# Side-chain swaps in a nanobody against a TRX domain-containing protein

The target was Spermatogenesis-associated protein 20-like TRX domain-containing protein.

Target sequence: MAENRLKNETSPYLLQHAHNPVDWYAWNEESLKKAKDENKPIFLSVGYSACHWCHVMAHESFENEDVAKFMNENFVNIKVDREERPDLDDIYQKVCQIATGQGGWPLSVFLTPYQKPFYVGTYFPVLDSYGRPGFGSICRQLAQAWKEKPKDIEKSADNFLVALQKTETVKSIFKVRQDYFG

Starting nanobody, numbered sequentially along the chain: DVQLVESGGGLVQPGGSLRLSCAASGFAFSIYAMGWFRQAPGKEREFIGGILPLSDSTYYAVSVKGRFTISRDNSKNTLYLQMNSLRPEDTAVYYCAASWSRGGLRRDQYIYWGQGTLVTVSS

The predicted pose of the binder on its target:
Amino acid sequence: MAENRLKNETSPYLLQHAHNPVDWYAWNEESLKKAKDENKPIFLSVGYSACHWCHVMAHESFENEDVAKFMNENFVNIKVDREERPDLDDIYQKVCQIATGQGGWPLSVFLTPYQKPFYVGTYFPVLDSYGRPGFGSICRQLAQAWKEKPKDIEKSADNFLVALQKTETVKSIFKVRQDYFG
Amino acid sequence: DVQLVESGGGLVQPGGSLRLSCAASGFAFSIYAMGWFRQAPGKEREFIGGILPLSDSTYYAVSVKGRFTISRDNSKNTLYLQMNSLRPEDTAVYYCAASWSRGGLRRDQYIYWGQGTLVTVSS
Repeated sequence: MAENRLKNETSPYLLQHAHNPVDWYAWNEESLKKAKDENKPIFLSVGYSACHWCHVMAHESFENEDVAKFMNENFVNIKVDREERPDLDDIYQKVCQIATGQGGWPLSVFLTPYQKPFYVGTYFPVLDSYGRPGFGSICRQLAQAWKEKPKDIEKSADNFLVALQKTETVKSIFKVRQDYFG
Repeated sequence: DVQLVESGGGLVQPGGSLRLSCAASGFAFSIYAMGWFRQAPGKEREFIGGILPLSDSTYYAVSVKGRFTISRDNSKNTLYLQMNSLRPEDTAVYYCAASWSRGGLRRDQYIYWGQGTLVTVSS
């Protein structure tokens, strides 16, 4: 089994995923620079060790060789343990609550190379089901949108961030976390 | 800036058909959930149908299911509403709306709105 960058982490949650076929990075200077240098969107997954649905999503999607191959080619894939990075968890949970009306784990966020969200949710099944989009389909369509209409994605991300900055809670959080957005 | 502009409204006889369009700009249309709402005189704005972004799965209010069809053309950034077998109770201003990812049945789940187009179903 291939090893990804999570093998070098100390989080039990991150270490559990060090052998996923997804080429996971931790949230660090290397991974953020890679996204900028390669002009690739980031897929951010936030979870924790005891999270049942985090492990379900990993088994269904992140351990799937075809899904992982597509993700590795089109995104910089970053996994975060909320217990190690409650600051990141808090920011992107608020993003999810504003965008979808609810939060939770696993938290799935698609970001520009400059960490601006443009698509967010929690658990996604691997296949389309009951009117909910499947994770593989989400990845394919977002990667295609990024390649074909990157200015529209950037504009949507900017509009999203402006909407988030208008709320009292997001204004406070954004100011404390300015260096994380760039 | 974000714009949603509906067109295609007008006067139509009962049993007739009409196709509404919603031209979108200023956002990544293909990754947003879209919806159609309507507001009859003296009534609250009601959900009539939506389309999920990535799967393009559609869902409808009971009052229009089987008569109305939603579609989208991502190359033209345009949402459509095909209305068949129209009834006088379908008379309303029809609104296009966009939601970041999820859509839903409530107007507060939608962040961008058009100005509306009037549909009158009358003899």

Every structure and binding change here was computed, not measured.

Trial 1. The prediction for Gly104→Ala + Tyr110→Pro, both in CDR3, was affinity-enhancing. Neither original residue had a steady contact, and afterward only Ala104 grazed target Ala99. Binder Ser101 gained a hydrogen bond to that alanine's backbone, while binder Arg102 stopped resting on target Thr100. Both swaps restrict backbone freedom and may have steadied the loop. They were carried forward.

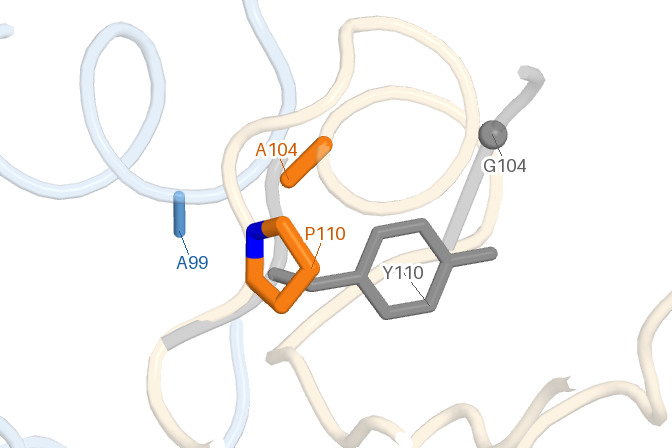
Gly104→Ala + Tyr110→Pro near target Ala99, with the old binder laid onto the new pose (old side chains gray, new ones orange, target residues blue). The close-ups each come from a single predicted structure, whose polar contacts are dashed; only those that persist from model to model count as bonds in the text.

Trial 2. What Pro53→Asn + Arg102→Leu did, basically, was reduce predicted binding. In CDR2, Asn53 lay against target Tyr119 as proline had, and CDR3 position 102 had no steady partner either way. The contacts did not explain the loss, and the pair was dropped.

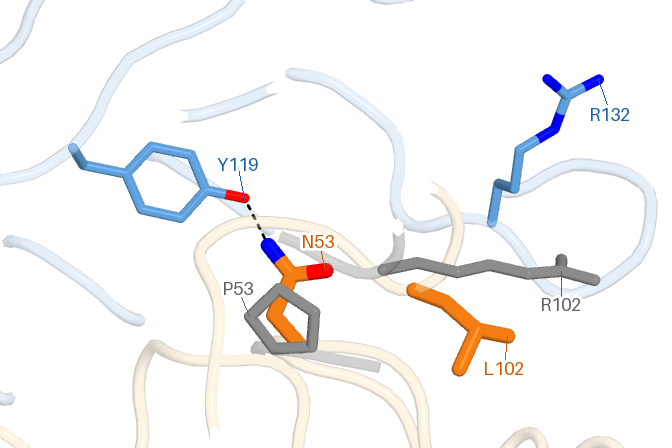
Pro53→Asn + Arg102→Leu with target Tyr119 and Arg132.

Trial 3. In terms of modelled binding, Ala28→Phe + Pro53→Ile was a large step backward from the running best. Ala28 in CDR1 had nestled against target Asp152 and Ile153, and binder Pro53 against target Tyr119. The variant could not be placed reliably. A phenyl ring may have been too bulky beside the target helix, though either swap could have been responsible.

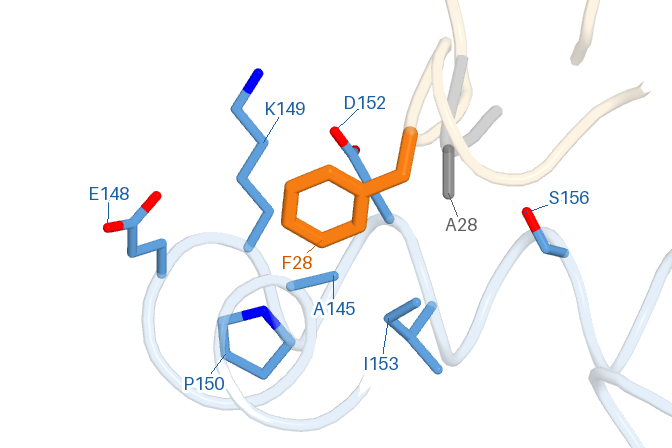
Ala28→Phe laid onto the earlier pose, near target Asp152, Ile153 and Ser156.

Trial 4. Tyr32→Asn + Trp100→Tyr was predicted to be affinity-reducing. In CDR1, Asn32 only brushed target Ser156, where tyrosine had packed. In CDR3, Trp100 had covered target Ala99, Phe160 and Ala163, whereas Tyr100 reached only Phe160. The smaller side chains probably buried less of this helical surface.

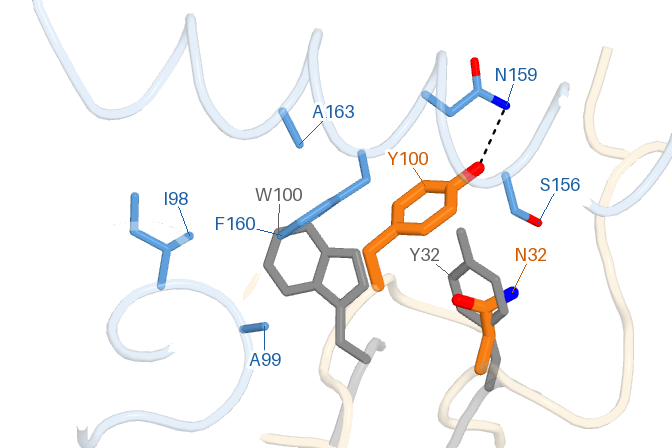
Tyr32→Asn + Trp100→Tyr with target Ala99, Ser156, Phe160 and Ala163.

Trial 5. What Ser55→Thr + Arg102→Tyr did was sharply reduce computed binding. Ser55 in CDR2 had hydrogen-bonded to the backbone of target Gly131 and touched Pro133, but Thr55 merely grazed target Asp128. Tyr102 found new packing on target Gly121 and Phe124, while binder Ser101 lost its bond to target Ala99. The added packing apparently could not offset the lost hydrogen bonds.

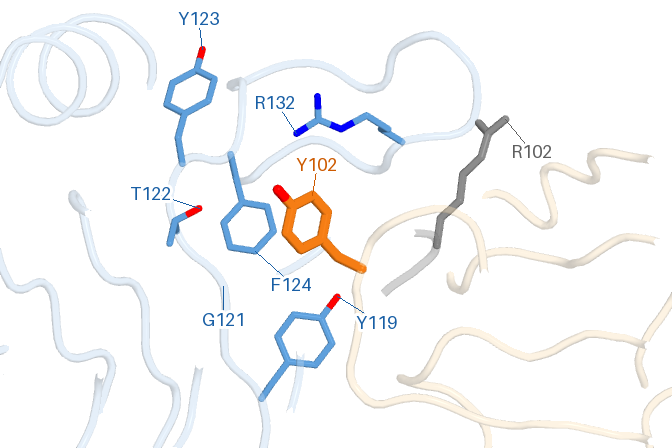
Arg102→Tyr near target Gly121 and Phe124, with the old binder laid onto the new pose.

Trial 6. For predicted binding, Phe27→Trp + Ser55→Asp fell far behind the running best. Phe27 in CDR1 had only skimmed target Asp152 and Ser156, and no dependable pose emerged for the variant. Tryptophan may have distorted CDR1, or aspartate may have been unable to reproduce serine's bond to the target backbone.

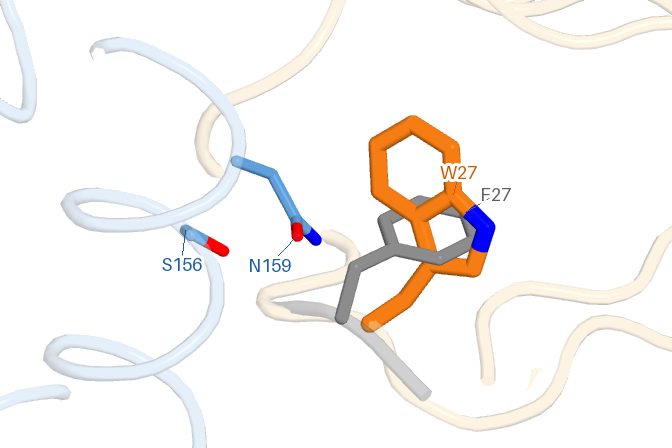
Phe27→Trp laid onto the earlier pose, near target Ser156 and Asn159.

Trial 7. The prediction for Phe27→Lys + Trp100→Leu was strongly affinity-reducing. The pair removed one aromatic side chain at the edge of the interface and another lying across target Ala99, Phe160 and Ala163. The variant's placement was too uncertain to show new contacts, and neither swap could be blamed alone.

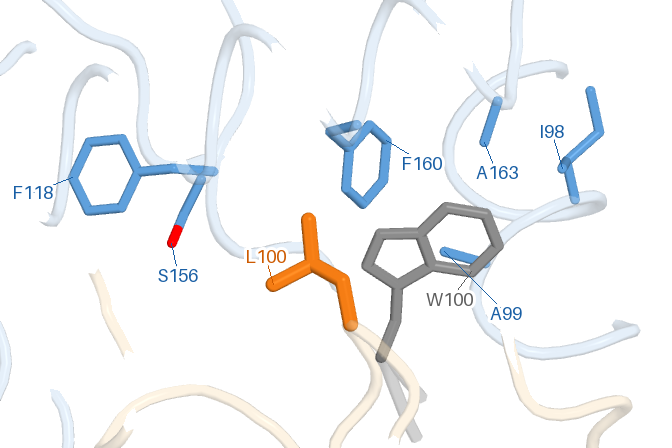
Trp100→Leu laid onto the earlier pose, near target Ala99, Phe160 and Ala163.

Trial 8. What Gly103→Glu did, basically, was boost predicted binding. This CDR3 glycine had no lasting contact, whereas glutamate lay against target Thr100 and formed a salt bridge with target Arg132. As the only swap, it earned the credit, most likely by bringing a negative charge to that positive loop residue. It joined the running best.

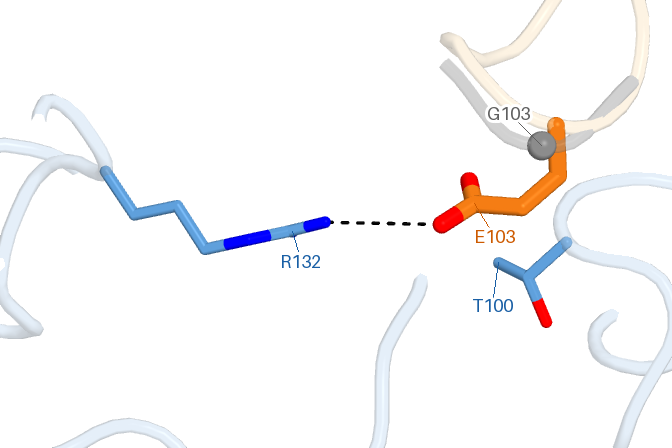
Gly103→Glu with target Thr100 and Arg132.

Trial 9. In terms of expected binding, Tyr32→Leu + Ile111→Glu was a major step backward. Tyr32 had rested on target Ser156 and hydrogen-bonded to target Asn159, which Ile111 in CDR3 lightly touched. Neither replacement held a contact. Leucine lacks tyrosine's reach and hydroxyl, and glutamate may have added a charge with no partner.

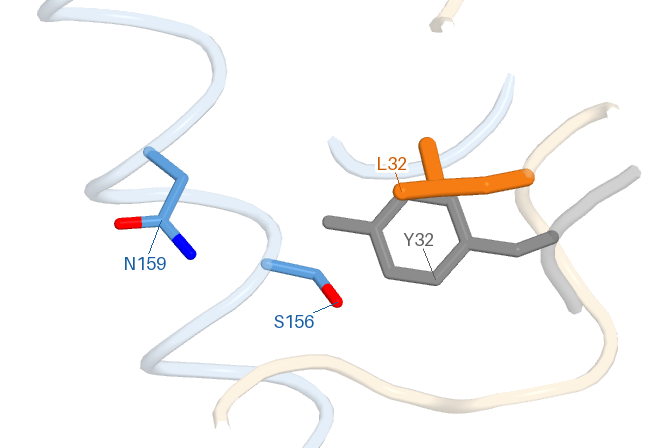
Tyr32→Leu with target Ser156 and Asn159.

Trial 10. Leu52→Gly + Ser57→His, both in CDR2, was computed to be affinity-enhancing. Gly52 gave up leucine's packing on target Arg132, and His57 stayed against target Gly131 without serine's hydrogen bond to its backbone. Since contacts were only lost, they did not explain the gain. Both swaps were kept.

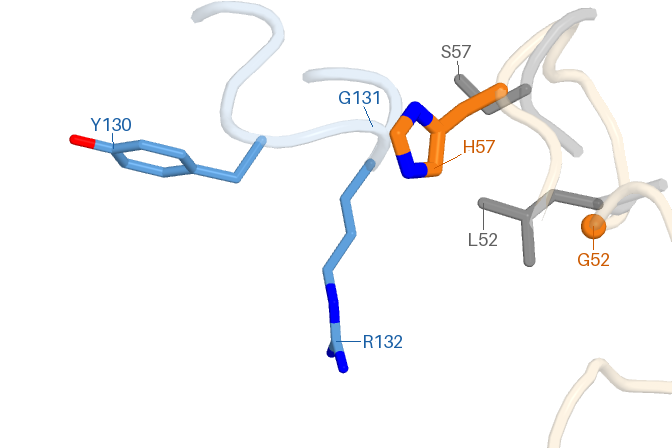
Leu52→Gly + Ser57→His with target Tyr130, Gly131 and Arg132.

Trial 11. What Ile31→Tyr + Tyr32→Ser did was greatly reduce modelled binding. In CDR1, Ile31 had made a hydrophobic contact with target Leu142, while Tyr32 engaged target Ser156 and Asn159. The variant had no trustworthy pose, so crowding at position 31 and lost reach at position 32 remained only possibilities.

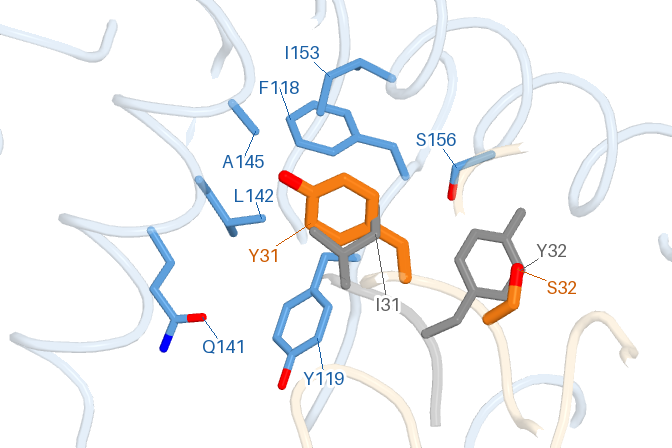
Ile31→Tyr + Tyr32→Ser with target Phe118, Leu142 and Ser156.

Trial 12. In terms of predicted binding, Ser101→Arg in CDR3 was a step backward from the running best. Both side chains touched target Thr100, but the hydrogen bond moved from the backbone of target Ala99 to that of Thr100. Binder framework residues Asn74 and Asn77 gained bonds to target Lys149, while binder Tyr32 and Trp100 lost contacts with target Asn159. The long arginine may have nudged the nanobody into a poorer fit.

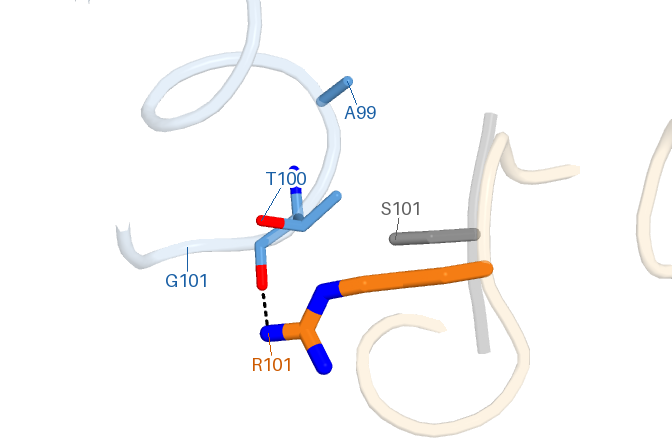
Ser101→Arg with target Ala99, Thr100 and Gly101.

Trial 13. The prediction for Tyr32→Gln + Leu54→Asp was strongly affinity-reducing. Leu54 in CDR2 had sat among target Tyr119, Ile138, Gln141 and Leu142, with its backbone bonded to Gln141. Asp54 lost all of this and lay near target Asp128, another negative charge, while Gln32 only brushed target Ser156. Trading hydrophobic burial for repulsion was probably costly, although that swap was not isolated.

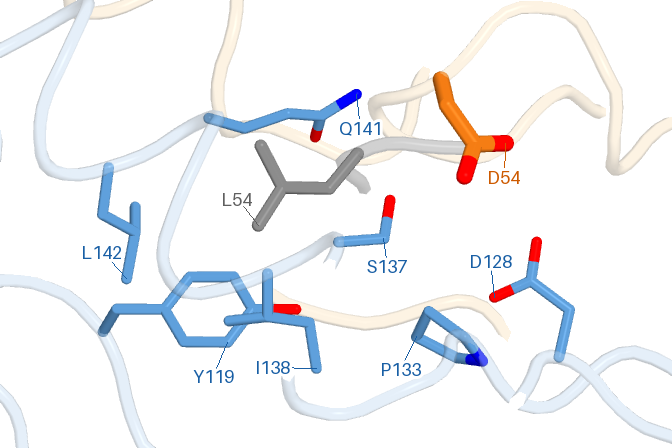
Leu54→Asp with target Tyr119, Asp128, Ile138, Gln141 and Leu142.

Trial 14. What Tyr32→Ser + Pro53→Val did was cut expected binding steeply. Val53 preserved proline's contact with target Tyr119, but Ser32 reached neither Ser156 nor Asn159 on the target. New contacts elsewhere, including binder Tyr112 against target Asn159, did not compensate. This pointed toward the missing tyrosine, though losing proline could also have loosened CDR2.

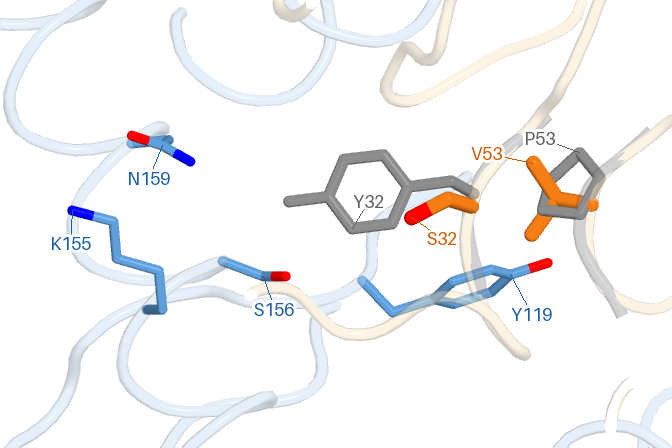
Tyr32→Ser + Pro53→Val with target Tyr119, Ser156 and Asn159.

Trial 15. For computed binding, Phe27→Asn + Arg102→Gln was a large setback from the running best. Position 27 grazed target Asp152 before and after, and Gln102, though without a partner, removed a positive charge near target Arg132. Binder Tyr32, however, lost its packing on target Ser156. Phe27 may therefore have supported the shape of CDR1, a role its direct contacts would not reveal.

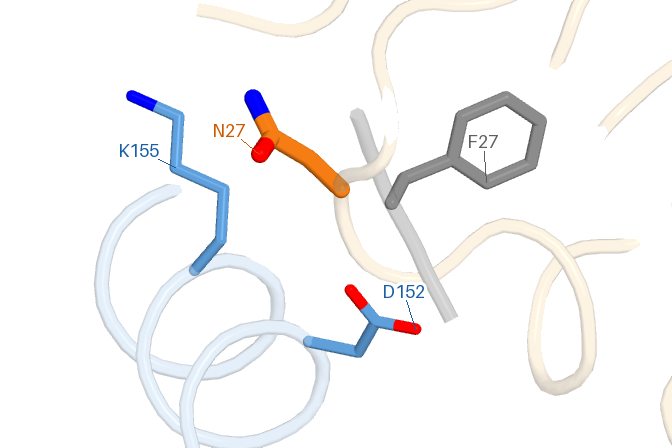
Phe27→Asn with target Asp152 and Lys155.

Trial 16. Ser55→Tyr + Ile111→Phe was modelled as affinity-reducing. Both rings found packing, Tyr55 on target Asp128, Arg132 and Pro133, and Phe111 on target Ile98 and Phe160. Yet hydrogen bonds disappeared from binder positions 55, 32 and 54 to target Gly131, Asn159 and Gln141, respectively. The added bulk seemingly displaced more useful polar contacts.

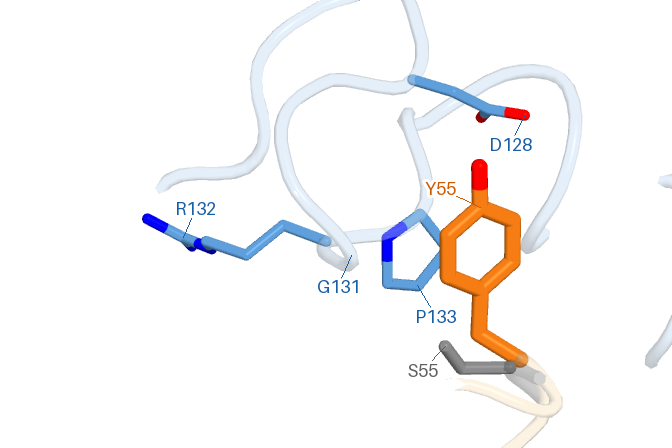
Ser55→Tyr with target Asp128, Gly131, Arg132 and Pro133.

Trial 17. What Trp100→Leu + Asp108→Gly did, basically, was boost predicted binding, and both CDR3 swaps were kept. Leu100 retained target Ala99 and Phe160, gave up Ile98, Asn159 and Ala163, and reached Tyr119. Position 108 had no steady contact either way. In CDR1, Tyr32 lost its contacts, while the Gly26 and Ala28 backbones bonded to target Asn159 and Ser156. A smaller side chain and a more flexible loop may have let the binder resettle. Leu100 had fared badly alongside Lys27 in trial 7, so its surroundings appeared to matter.

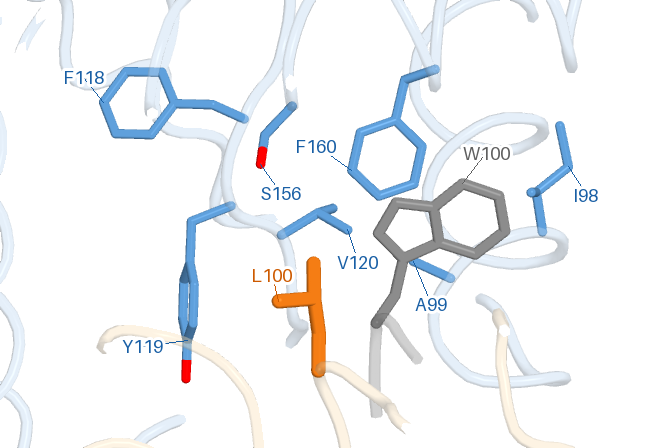
Trp100→Leu with target Ala99, Tyr119 and Phe160.

Trial 18. In terms of predicted binding, Arg107→Tyr + Ile111→Ala was a large step backward from the running best. In CDR3, Arg107 had bonded to the backbone of target Thr100 and leaned on Gln102, while Ile111 had come to lie against target Ala99 and Phe160. Neither replacement kept a contact, and the binder adopted a different pose, suggesting that one or both residues had anchored the loop.

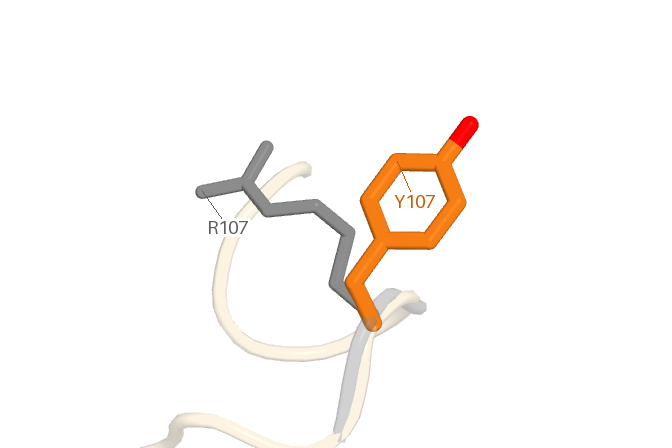
Arg107→Tyr, with the old binder laid onto the new pose.

The overall best was the design from trial 17, predicted to bind far better than the start. It carried Leu52→Gly + Ser57→His + Trp100→Leu + Gly103→Glu + Gly104→Ala + Asp108→Gly + Tyr110→Pro.

Final sequence: DVQLVESGGGLVQPGGSLRLSCAASGFAFSIYAMGWFRQAPGKEREFIGGIGPLSDHTYYAVSVKGRFTISRDNSKNTLYLQMNSLRPEDTAVYYCAASLSREALRRGQPIYWGQGTLVTVSS

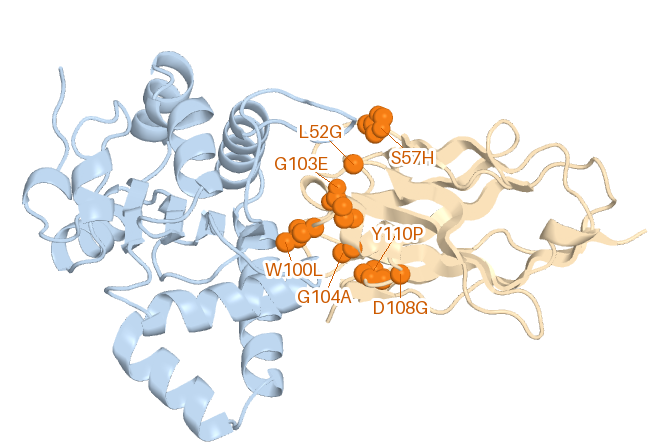
The whole final complex, with the target pale blue, the binder pale orange and side chains that differ from the start as orange spheres.

Against this target, the predictions favored medium-sized hydrophobic side chains on the binder: Leu54 and Ile31 against target Tyr119 and Leu142, and Leu100 and Ile111 against target Ala99 and Phe160. Around them, they favored well-placed polar contacts. Binder Glu103, paired with target Arg132, was the only gain traced to a single swap. Binder Arg107 bonded to the backbone of target Thr100, and the CDR1 backbone bonded to the target helix bearing Ser156 and Asn159.

The predictions also favored keeping binder Ala28, Ser55 and Ser101 small and retaining Phe27, Tyr32 and Pro53, even though several of these made no steady contact in the final complex. They disfavored negative charge at binder positions 54 and 111, and bulk that added packing at the expense of hydrogen bonds. Except for Ser101, these cautions rested on paired swaps, so each position's share remained an inference.